# Side-chain replacements in a minibinder against a reverse transcriptase zinc-binding domain-containing protein

The target is a reverse transcriptase zinc-binding domain-containing protein from Solanoideae.

Target sequence: MISNTARPKAVFIMWLQLQLQDKLLTKDRLLKWESKVEPQCMLCQNEDETRDHLFVKCAYTRRLWVGLATWMQMSYDIGGNWQHHLAWVLKNAKEKTIRAQIFKIVYAEAVYALWIERNQRVFEQRTNGVDRIIRTIAFICNVRASSKTSPLVQSWLV

Starting binder sequence: DEDEEALDKFLELLKRFRDALKKNPVEEAEEILKKLREYAKKKGFKPLVRDVDFLIPFFFVYYKDD

Modelled complex:
Amino acid sequence: MISNTARPKAVFIMWLQLQLQDKLLTKDRLLKWESKVEPQCMLCQNEDETRDHLFVKCAYTRRLWVGLATWMQMSYDIGGNWQHHLAWVLKNAKEKTIRAQIFKIVYAEAVYALWIERNQRVFEQRTNGVDRIIRTIAFICNVRASSKTSPLVQSWLV
Amino acid sequence: DEDEEALDKFLELLKRFRDALKKNPVEEAEEILKKLREYAKKKGFKPLVRDVDFLIPFFFVYYKDD
């Protein structure tokens, strides 16, 4: 598989275009959301769904970030808040290293997987464990690895 | 109705955000991203607030360099 280093950016742009082009789908999501109470995070089912909780403090999400960071041989600050999370993201993504290239792909896939998993639990009542998500992301990274990134990705234990 | 007009305004902001991403400096796009979240929150569009929350990390990864 030839590397698709543009895939995470293309996914982002495609998502934007879908929201702009499909007003009726967006309106339908708003109506369906109004009929469901959002007091509790569907990933852990223990706390209210806030941004800090969803991305940082939720036990499910923390296992995801810790697991992915461990796989990539990086540190992750468990005790932070949303701003610490964003700082961690920027720090690891901004360099022009092979590790940063892989980080961008992994992070984008993780954010997308988290968004999908949350929506599946809210609207379709289907669930996946965090370990399955990590394995799926590792698989995607190996399939899409370039000649420059493949040796590093394959050296990581999953 | 008022919800449809509010959604139109949100989608117009999202279009402006997309267009601002094509320009430098990126600070304009970041400002619009904040407005997107604030407007969705003000209008009670909770799923859109979360969509913007998921959008923010993509912006930081691919557009905010330093």

All structures and outcomes here are computed predictions, not laboratory measurements.

## Helices 1 and 3 and the binder's tail

The replacement D51G, in helix 3, makes the binder less likely to bind than the starting design, by the model. Binder Asp51 lies against target Trp15 and forms a salt bridge with target Arg29, whereas the glycine variant cannot be placed reliably. Glycine offers neither interaction and tends to loosen helices, and either effect could contribute.

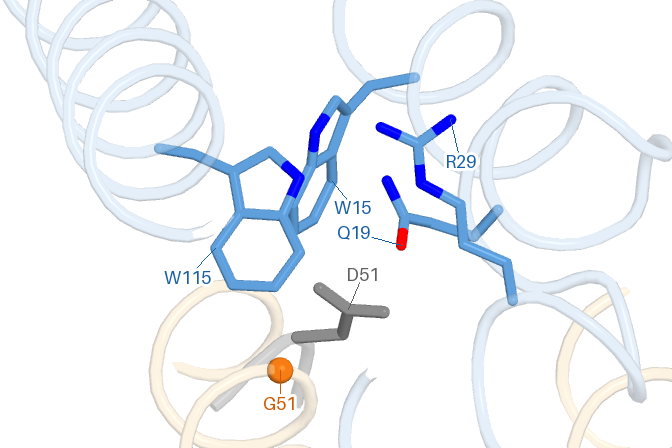
D51G, with the old side chain in gray, the new residue in orange and target Trp15, Gln19, Arg29 and Trp115 in blue. Only one of the repeated predictions is pictured each time, with dashes for its possible hydrogen bonds; the description keeps to bonds found in a majority of the models.

L7V, in helix 1, also lowers the predicted likelihood of binding. Binder Leu7 rests against target Lys23, Thr26 and Lys27, and with valine the model finds no dependable arrangement. The shorter, β-branched side chain may reach this surface poorly and suit the helix less well.

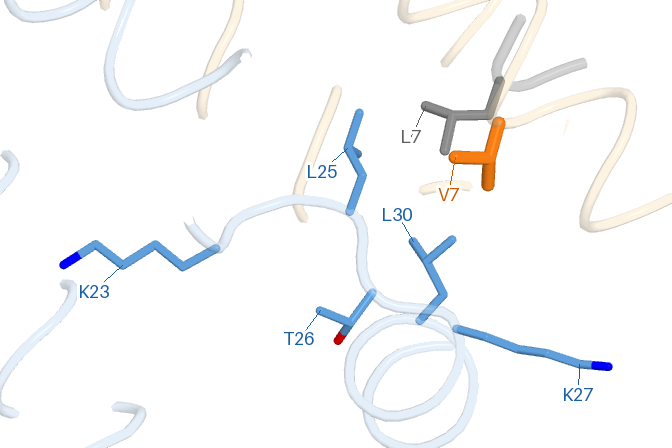
L7V beside target Lys23, Thr26, Lys27 and Leu30.

With F54A, in helix 3, the modelled chance of binding is about unchanged. Binder Phe54 touches target Leu54, Phe55, Leu114, Trp115 and Arg118, of which alanine keeps only Phe55. Meanwhile binder Leu7 moves from target Lys23 and Thr26 to Leu30 and Leu31. That hydrophobic pairing may offset the missing ring, but the replacement is not kept.

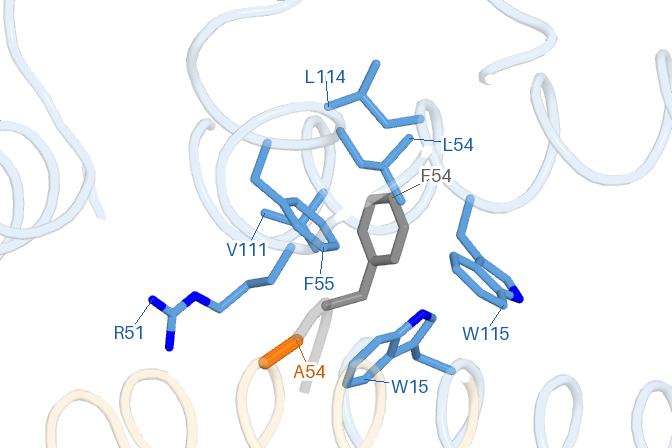
F54A among target Leu54, Phe55, Leu114 and Trp115.

The helix 1 variant L14M is about as likely to bind as the starting design, by the model. Methionine meets target Leu16, Gln19 and Leu20 just as leucine does, suggesting that either hydrophobic chain serves here. Binder Arg50 loses its salt bridges to target Glu38 and Glu49 at no evident net cost. Leucine stays.

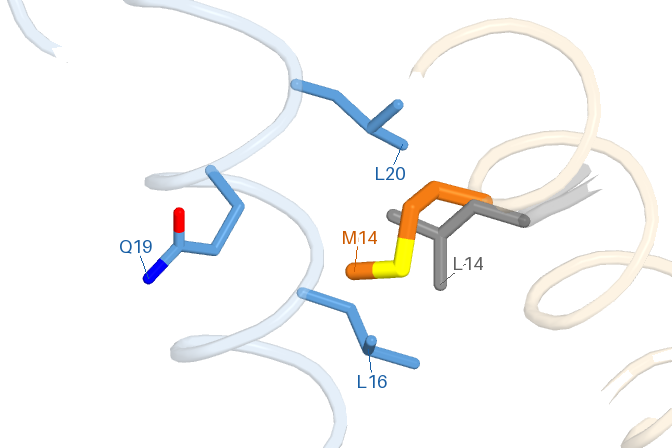
L14M with target Leu16, Gln19 and Leu20.

K64R, in the loop after helix 3, makes no appreciable difference to predicted binding. Both side chains are positive and only graze target Leu90, as befits a conservative change at the rim. The starting design remains the best design so far.

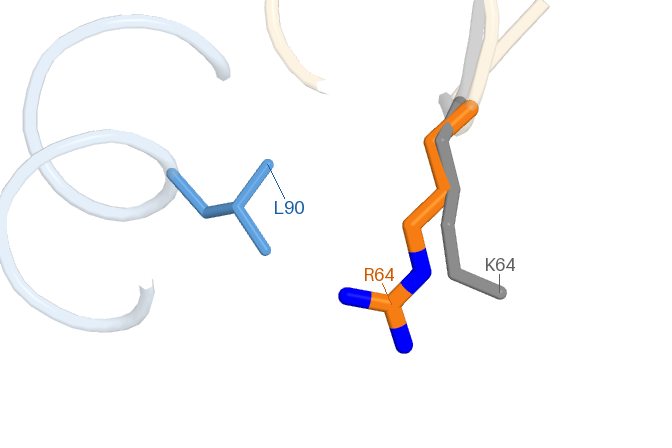
K64R near target Leu90.

## Along helix 3

Y63L, at the end of helix 3, leaves the binder less likely to bind in the model. Binder Tyr63 leans on target Phe12, and the leucine variant has no trustworthy placement. Contact between aromatic rings may supply something that a smaller aliphatic group cannot.

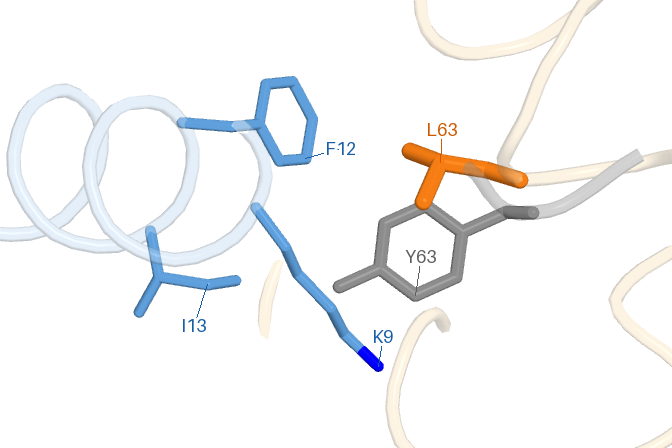
Y63L laid onto the earlier design's pose, with target Lys9, Phe12 and Ile13.

P57W, in the middle of helix 3, reduces the computed likelihood of binding. Binder Pro57 sits among target Phe55, Trp82, Tyr107 and Val111. With tryptophan the model cannot settle on a complex, perhaps because the rigid indole is too large for this hydrophobic site.

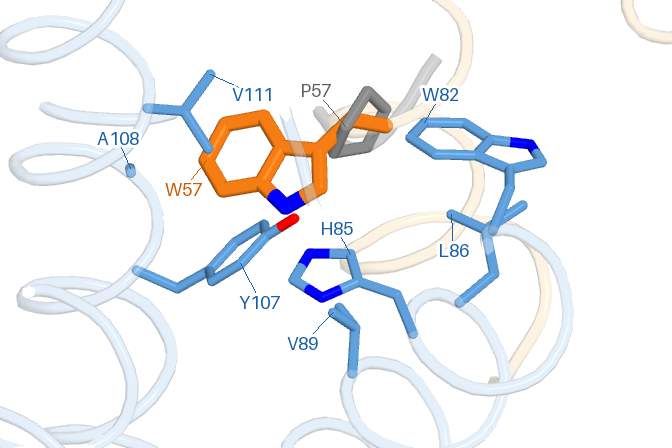
P57W laid onto the earlier design's pose, with target Trp82, Leu86, Tyr107 and Val111.

P57L, at the same position, makes the binder far more likely to bind, by the model. The binder shifts, and its Leu57 keeps proline's contact with target Tyr107 while trading the others for Leu86, Val89 and Leu90. Binder Leu7 also moves onto target Leu30 and Leu31. Leucine plausibly restores the helical backbone hydrogen bond that proline cannot donate and adds hydrophobic surface without tryptophan's bulk. This variant becomes the best design so far.

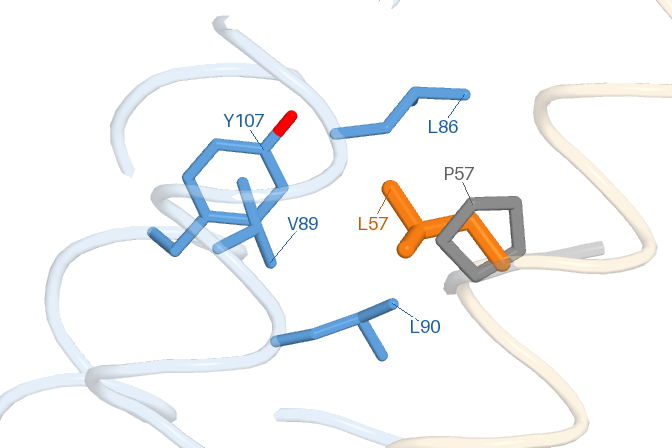
P57L with target Leu86, Val89, Leu90 and Tyr107, the old binder laid onto the new pose.

Adding P47T, near the start of helix 3, raises the predicted likelihood of binding further. Threonine keeps proline's contact with target Trp33 and adds a backbone-mediated hydrogen bond to target Arg118. The binder shifts again, bringing its Asp8 and Leu11 against target Lys27 and its Leu14 against target Leu25. The gain may come from the new bond, the reseating of helix 1 or both. P47T is carried forward with P57L.

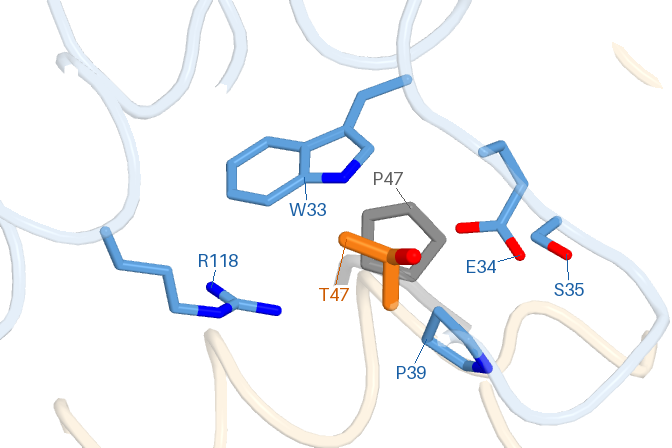
P47T with target Trp33, Glu34 and Arg118, the old binder laid onto the new pose.

## The hydrophobic center and the target's polar loop

L14P, within helix 1, is far less likely to bind than the best design so far, by the model. Binder Leu14 now lies against target Leu20 and Leu25, and the proline variant yields no reliable complex. Since methionine is tolerated here in the starting design, disruption of the helix is a likelier cause than a strict need for leucine.

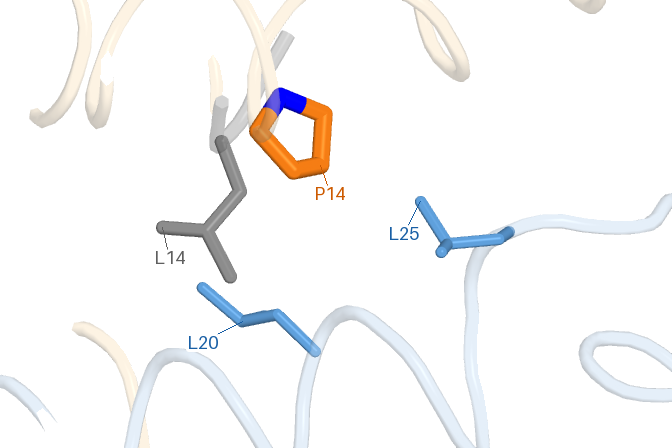
L14P next to target Leu20 and Leu25.

The modelled chance of binding falls sharply with R50L, in helix 3. Binder Arg50 forms a salt bridge with target Glu38, donates a hydrogen bond to the backbone of target Glu49 and runs along the neighboring residues. Leucine still touches target Glu49, Thr50 and Arg51 but can make neither polar interaction. This acidic loop appears to favor a positive hydrogen-bond donor, although helix 1 contacts change as well.

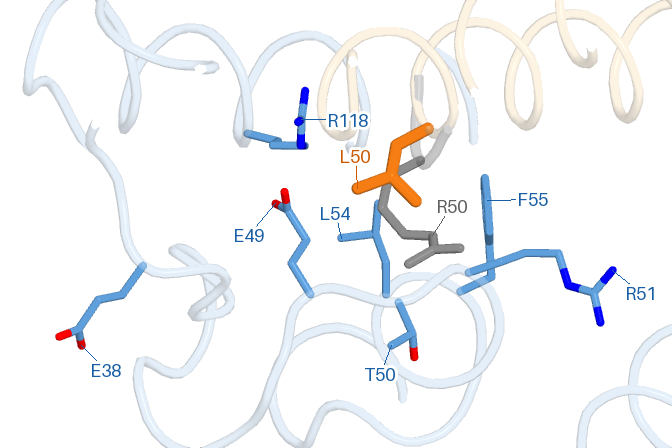
R50L with target Glu38, Glu49, Thr50, Arg51 and Arg118.

F54A, now made alongside P47T and P57L, leaves the binder far less likely to bind in the model. The ring of binder Phe54 is surrounded by target Leu54, Phe55, Val111, Leu114, Trp115 and Arg118, and alanine again keeps only Phe55. The hydrogen bond between binder Thr47 and target Arg118 also disappears. The same replacement is neutral in the starting design, so the shifted binder seems to depend much more on this ring.

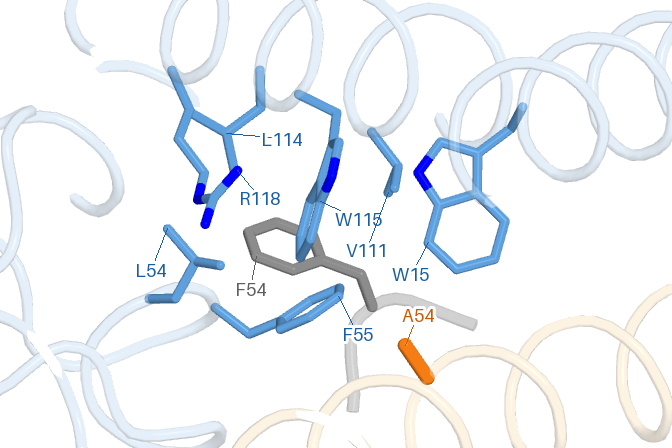
F54A among target Leu54, Phe55, Val111, Leu114, Trp115 and Arg118.

With V61F, toward the end of helix 3, the model rates binding as less likely. Binder Val61 contacts target Val89, Lys104 and Tyr107. Phenylalanine gives up Val89 and reaches target Ala108, which binder Phe58 and Tyr62 both cease to touch. The larger ring may simply displace its own neighbors.

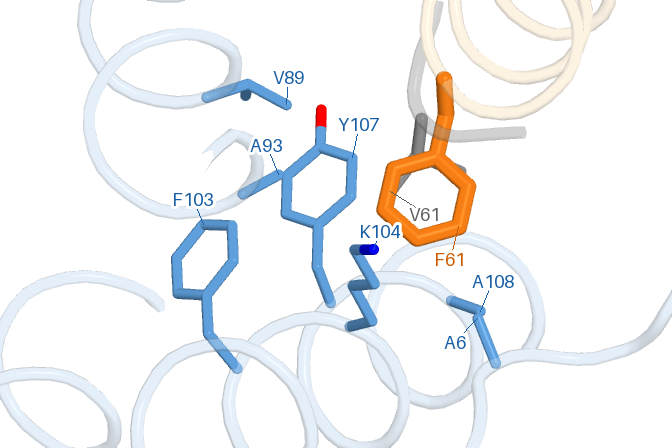
V61F beside target Val89, Lys104, Tyr107 and Ala108.

K46R, at the start of helix 3, greatly lowers the predicted likelihood of binding. Binder Lys46 lies along target Ser35, Lys36 and Val37, with backbone hydrogen bonding to target Glu34 and Ser35. Arginine keeps the Glu34 bond but loses the main-chain pairing with Ser35, instead bonding to the Val37 backbone and touching target Pro39. Charge is conserved, so the fit against the loop probably matters, though the contacts do not fully explain so large a drop.

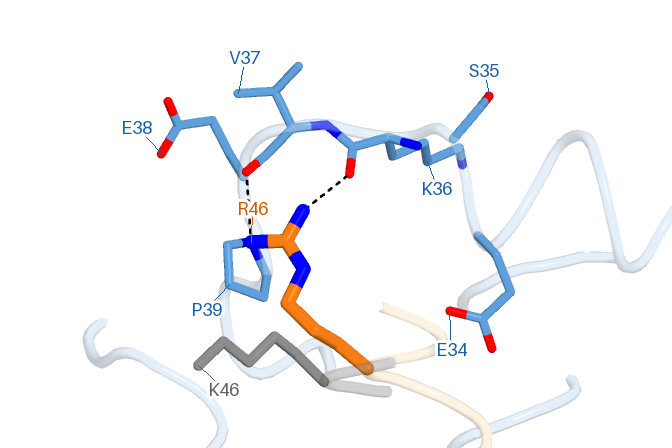
K46R along target Glu34, Ser35, Lys36, Val37 and Pro39.

## Helix 3 and the target's aromatic residues

The L57W variant is much less likely to bind, by the model. In the best design so far, binder Leu57 nestles among target Phe55, Trp82 and Val111, while tryptophan again leaves the binder's position uncertain. Together with P57W, this suggests a site with room for a medium-sized hydrophobic group but not an indole.

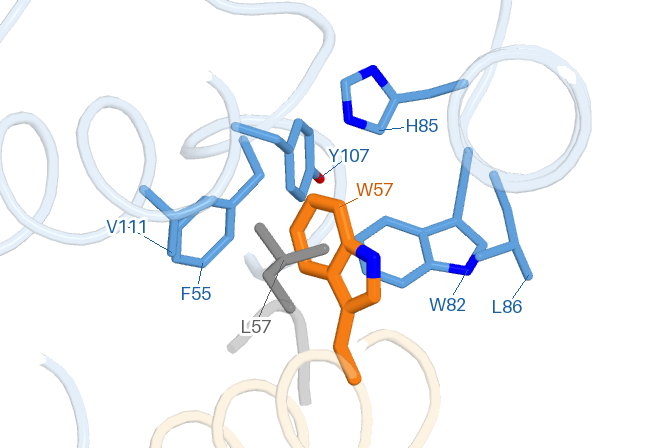
L57W with target Phe55, Trp82, Tyr107 and Val111.

V61L makes binding far less likely in the prediction. Leucine keeps valine's contacts with target Val89 and Lys104 but loses Tyr107. The binder shifts, breaking the salt bridge from its Glu4 to target Lys27 and parting its Leu7 from target Leu31. Both larger residues at position 61 fare worse than valine, pointing to a preference for its compact shape. Size alone is not the explanation, since leucine costs more than phenylalanine.

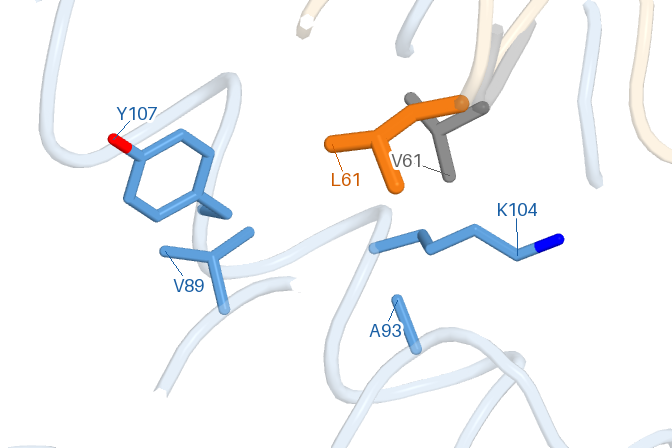
V61L with target Val89, Lys104 and Tyr107, the old binder laid onto the new pose.

F58V, in helix 3, gives a binder that is more likely to bind, by the model. Valine retains the ring's contacts with target Phe12, Val111 and Tyr112 and gives up Trp15, Ala108 and Trp115. Nearby, binder Leu55 gains contact with target Phe12, and binder Tyr62 with target Lys104. A smaller side chain may let the surrounding helix settle more comfortably. F58V joins P47T and P57L in the best design so far.

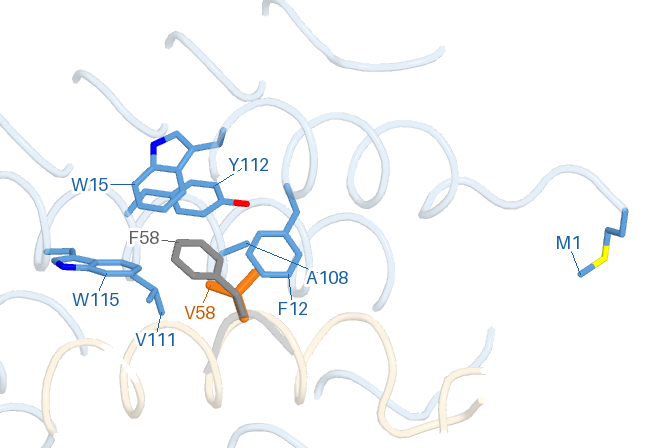
F58V among target Phe12, Trp15, Ala108, Val111, Tyr112 and Trp115.

D51Y, in helix 3, lowers the computed chance of binding. Binder Asp51 now forms a hydrogen bond with target Trp115 and a salt bridge with target Arg118. Tyrosine touches target Leu25, Trp33 and Trp115 but makes neither bond, and the salt bridges from binder Asp3 and Glu4 to target Lys36 and Lys27 are also lost. As glycine too is unfavorable here, the carboxylate itself is probably what counts.

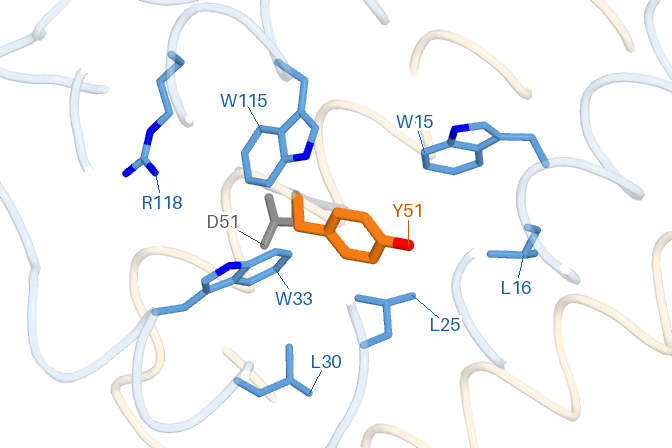
D51Y with target Leu25, Trp33, Trp115 and Arg118.

With Y62F, near the end of helix 3, the model finds binding about equally likely. Phenylalanine preserves tyrosine's contacts with target Pro8, Lys9, Lys104 and Ala108, though not Phe12. The hydroxyl appears dispensable, but the replacement is not carried forward.

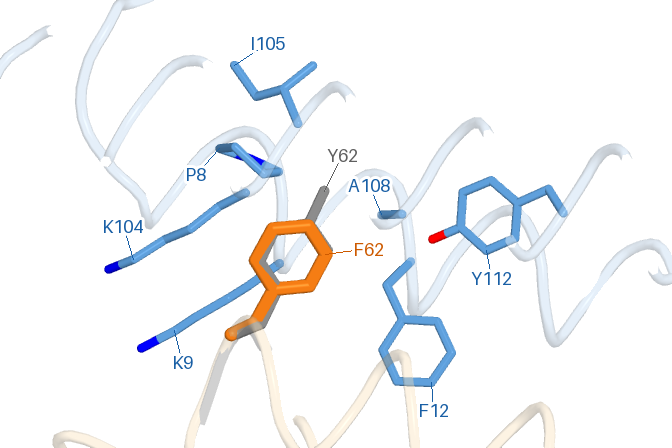
Y62F beside target Pro8, Lys9, Phe12, Lys104 and Ala108.

## The interface as a whole

The best design overall combines P47T, P57L and F58V. By the model, it is far more likely to bind than the starting design, and its interface is predicted with confidence.

Final binder sequence: DEDEEALDKFLELLKRFRDALKKNPVEEAEEILKKLREYAKKKGFKTLVRDVDFLILVFFVYYKDD

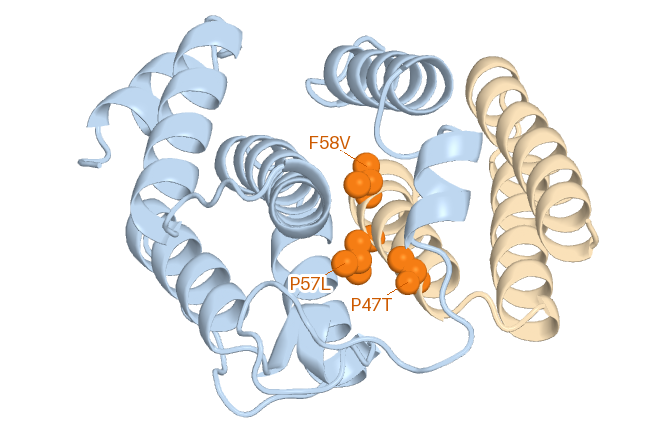
The final complex, with the target in pale blue, the binder in pale orange and the side chains changed by P47T, P57L and F58V as orange spheres.

The predictions favor a binder whose helix 3 presents hydrophobic side chains of well-matched size. Binder Phe54 supplies a large ring beside target Phe55 and Trp115, and matters greatly once the binder has shifted. Binder position 57 does best with leucine, and positions 58 and 61 with compact valine. Either tyrosine or phenylalanine serves at 62, while tyrosine is preferred to leucine at 63 in the starting design. On helix 1, the model favors leucine over valine at 7 and, in the starting design, accepts leucine or methionine at 14.

Beside this core, the predictions favor specific polar partners: binder Lys46 along the target loop around Ser35, binder Thr47 near target Trp33 and Arg118, binder Arg50 facing target Glu38 and Glu49, and binder Asp51 facing target Trp115 and Arg118. They disfavor proline at binder positions 14, 47 and 57, tryptophan at 57, larger residues at 61, uncharged replacements at 50 and 51, and even the charge-preserving arginine at 46.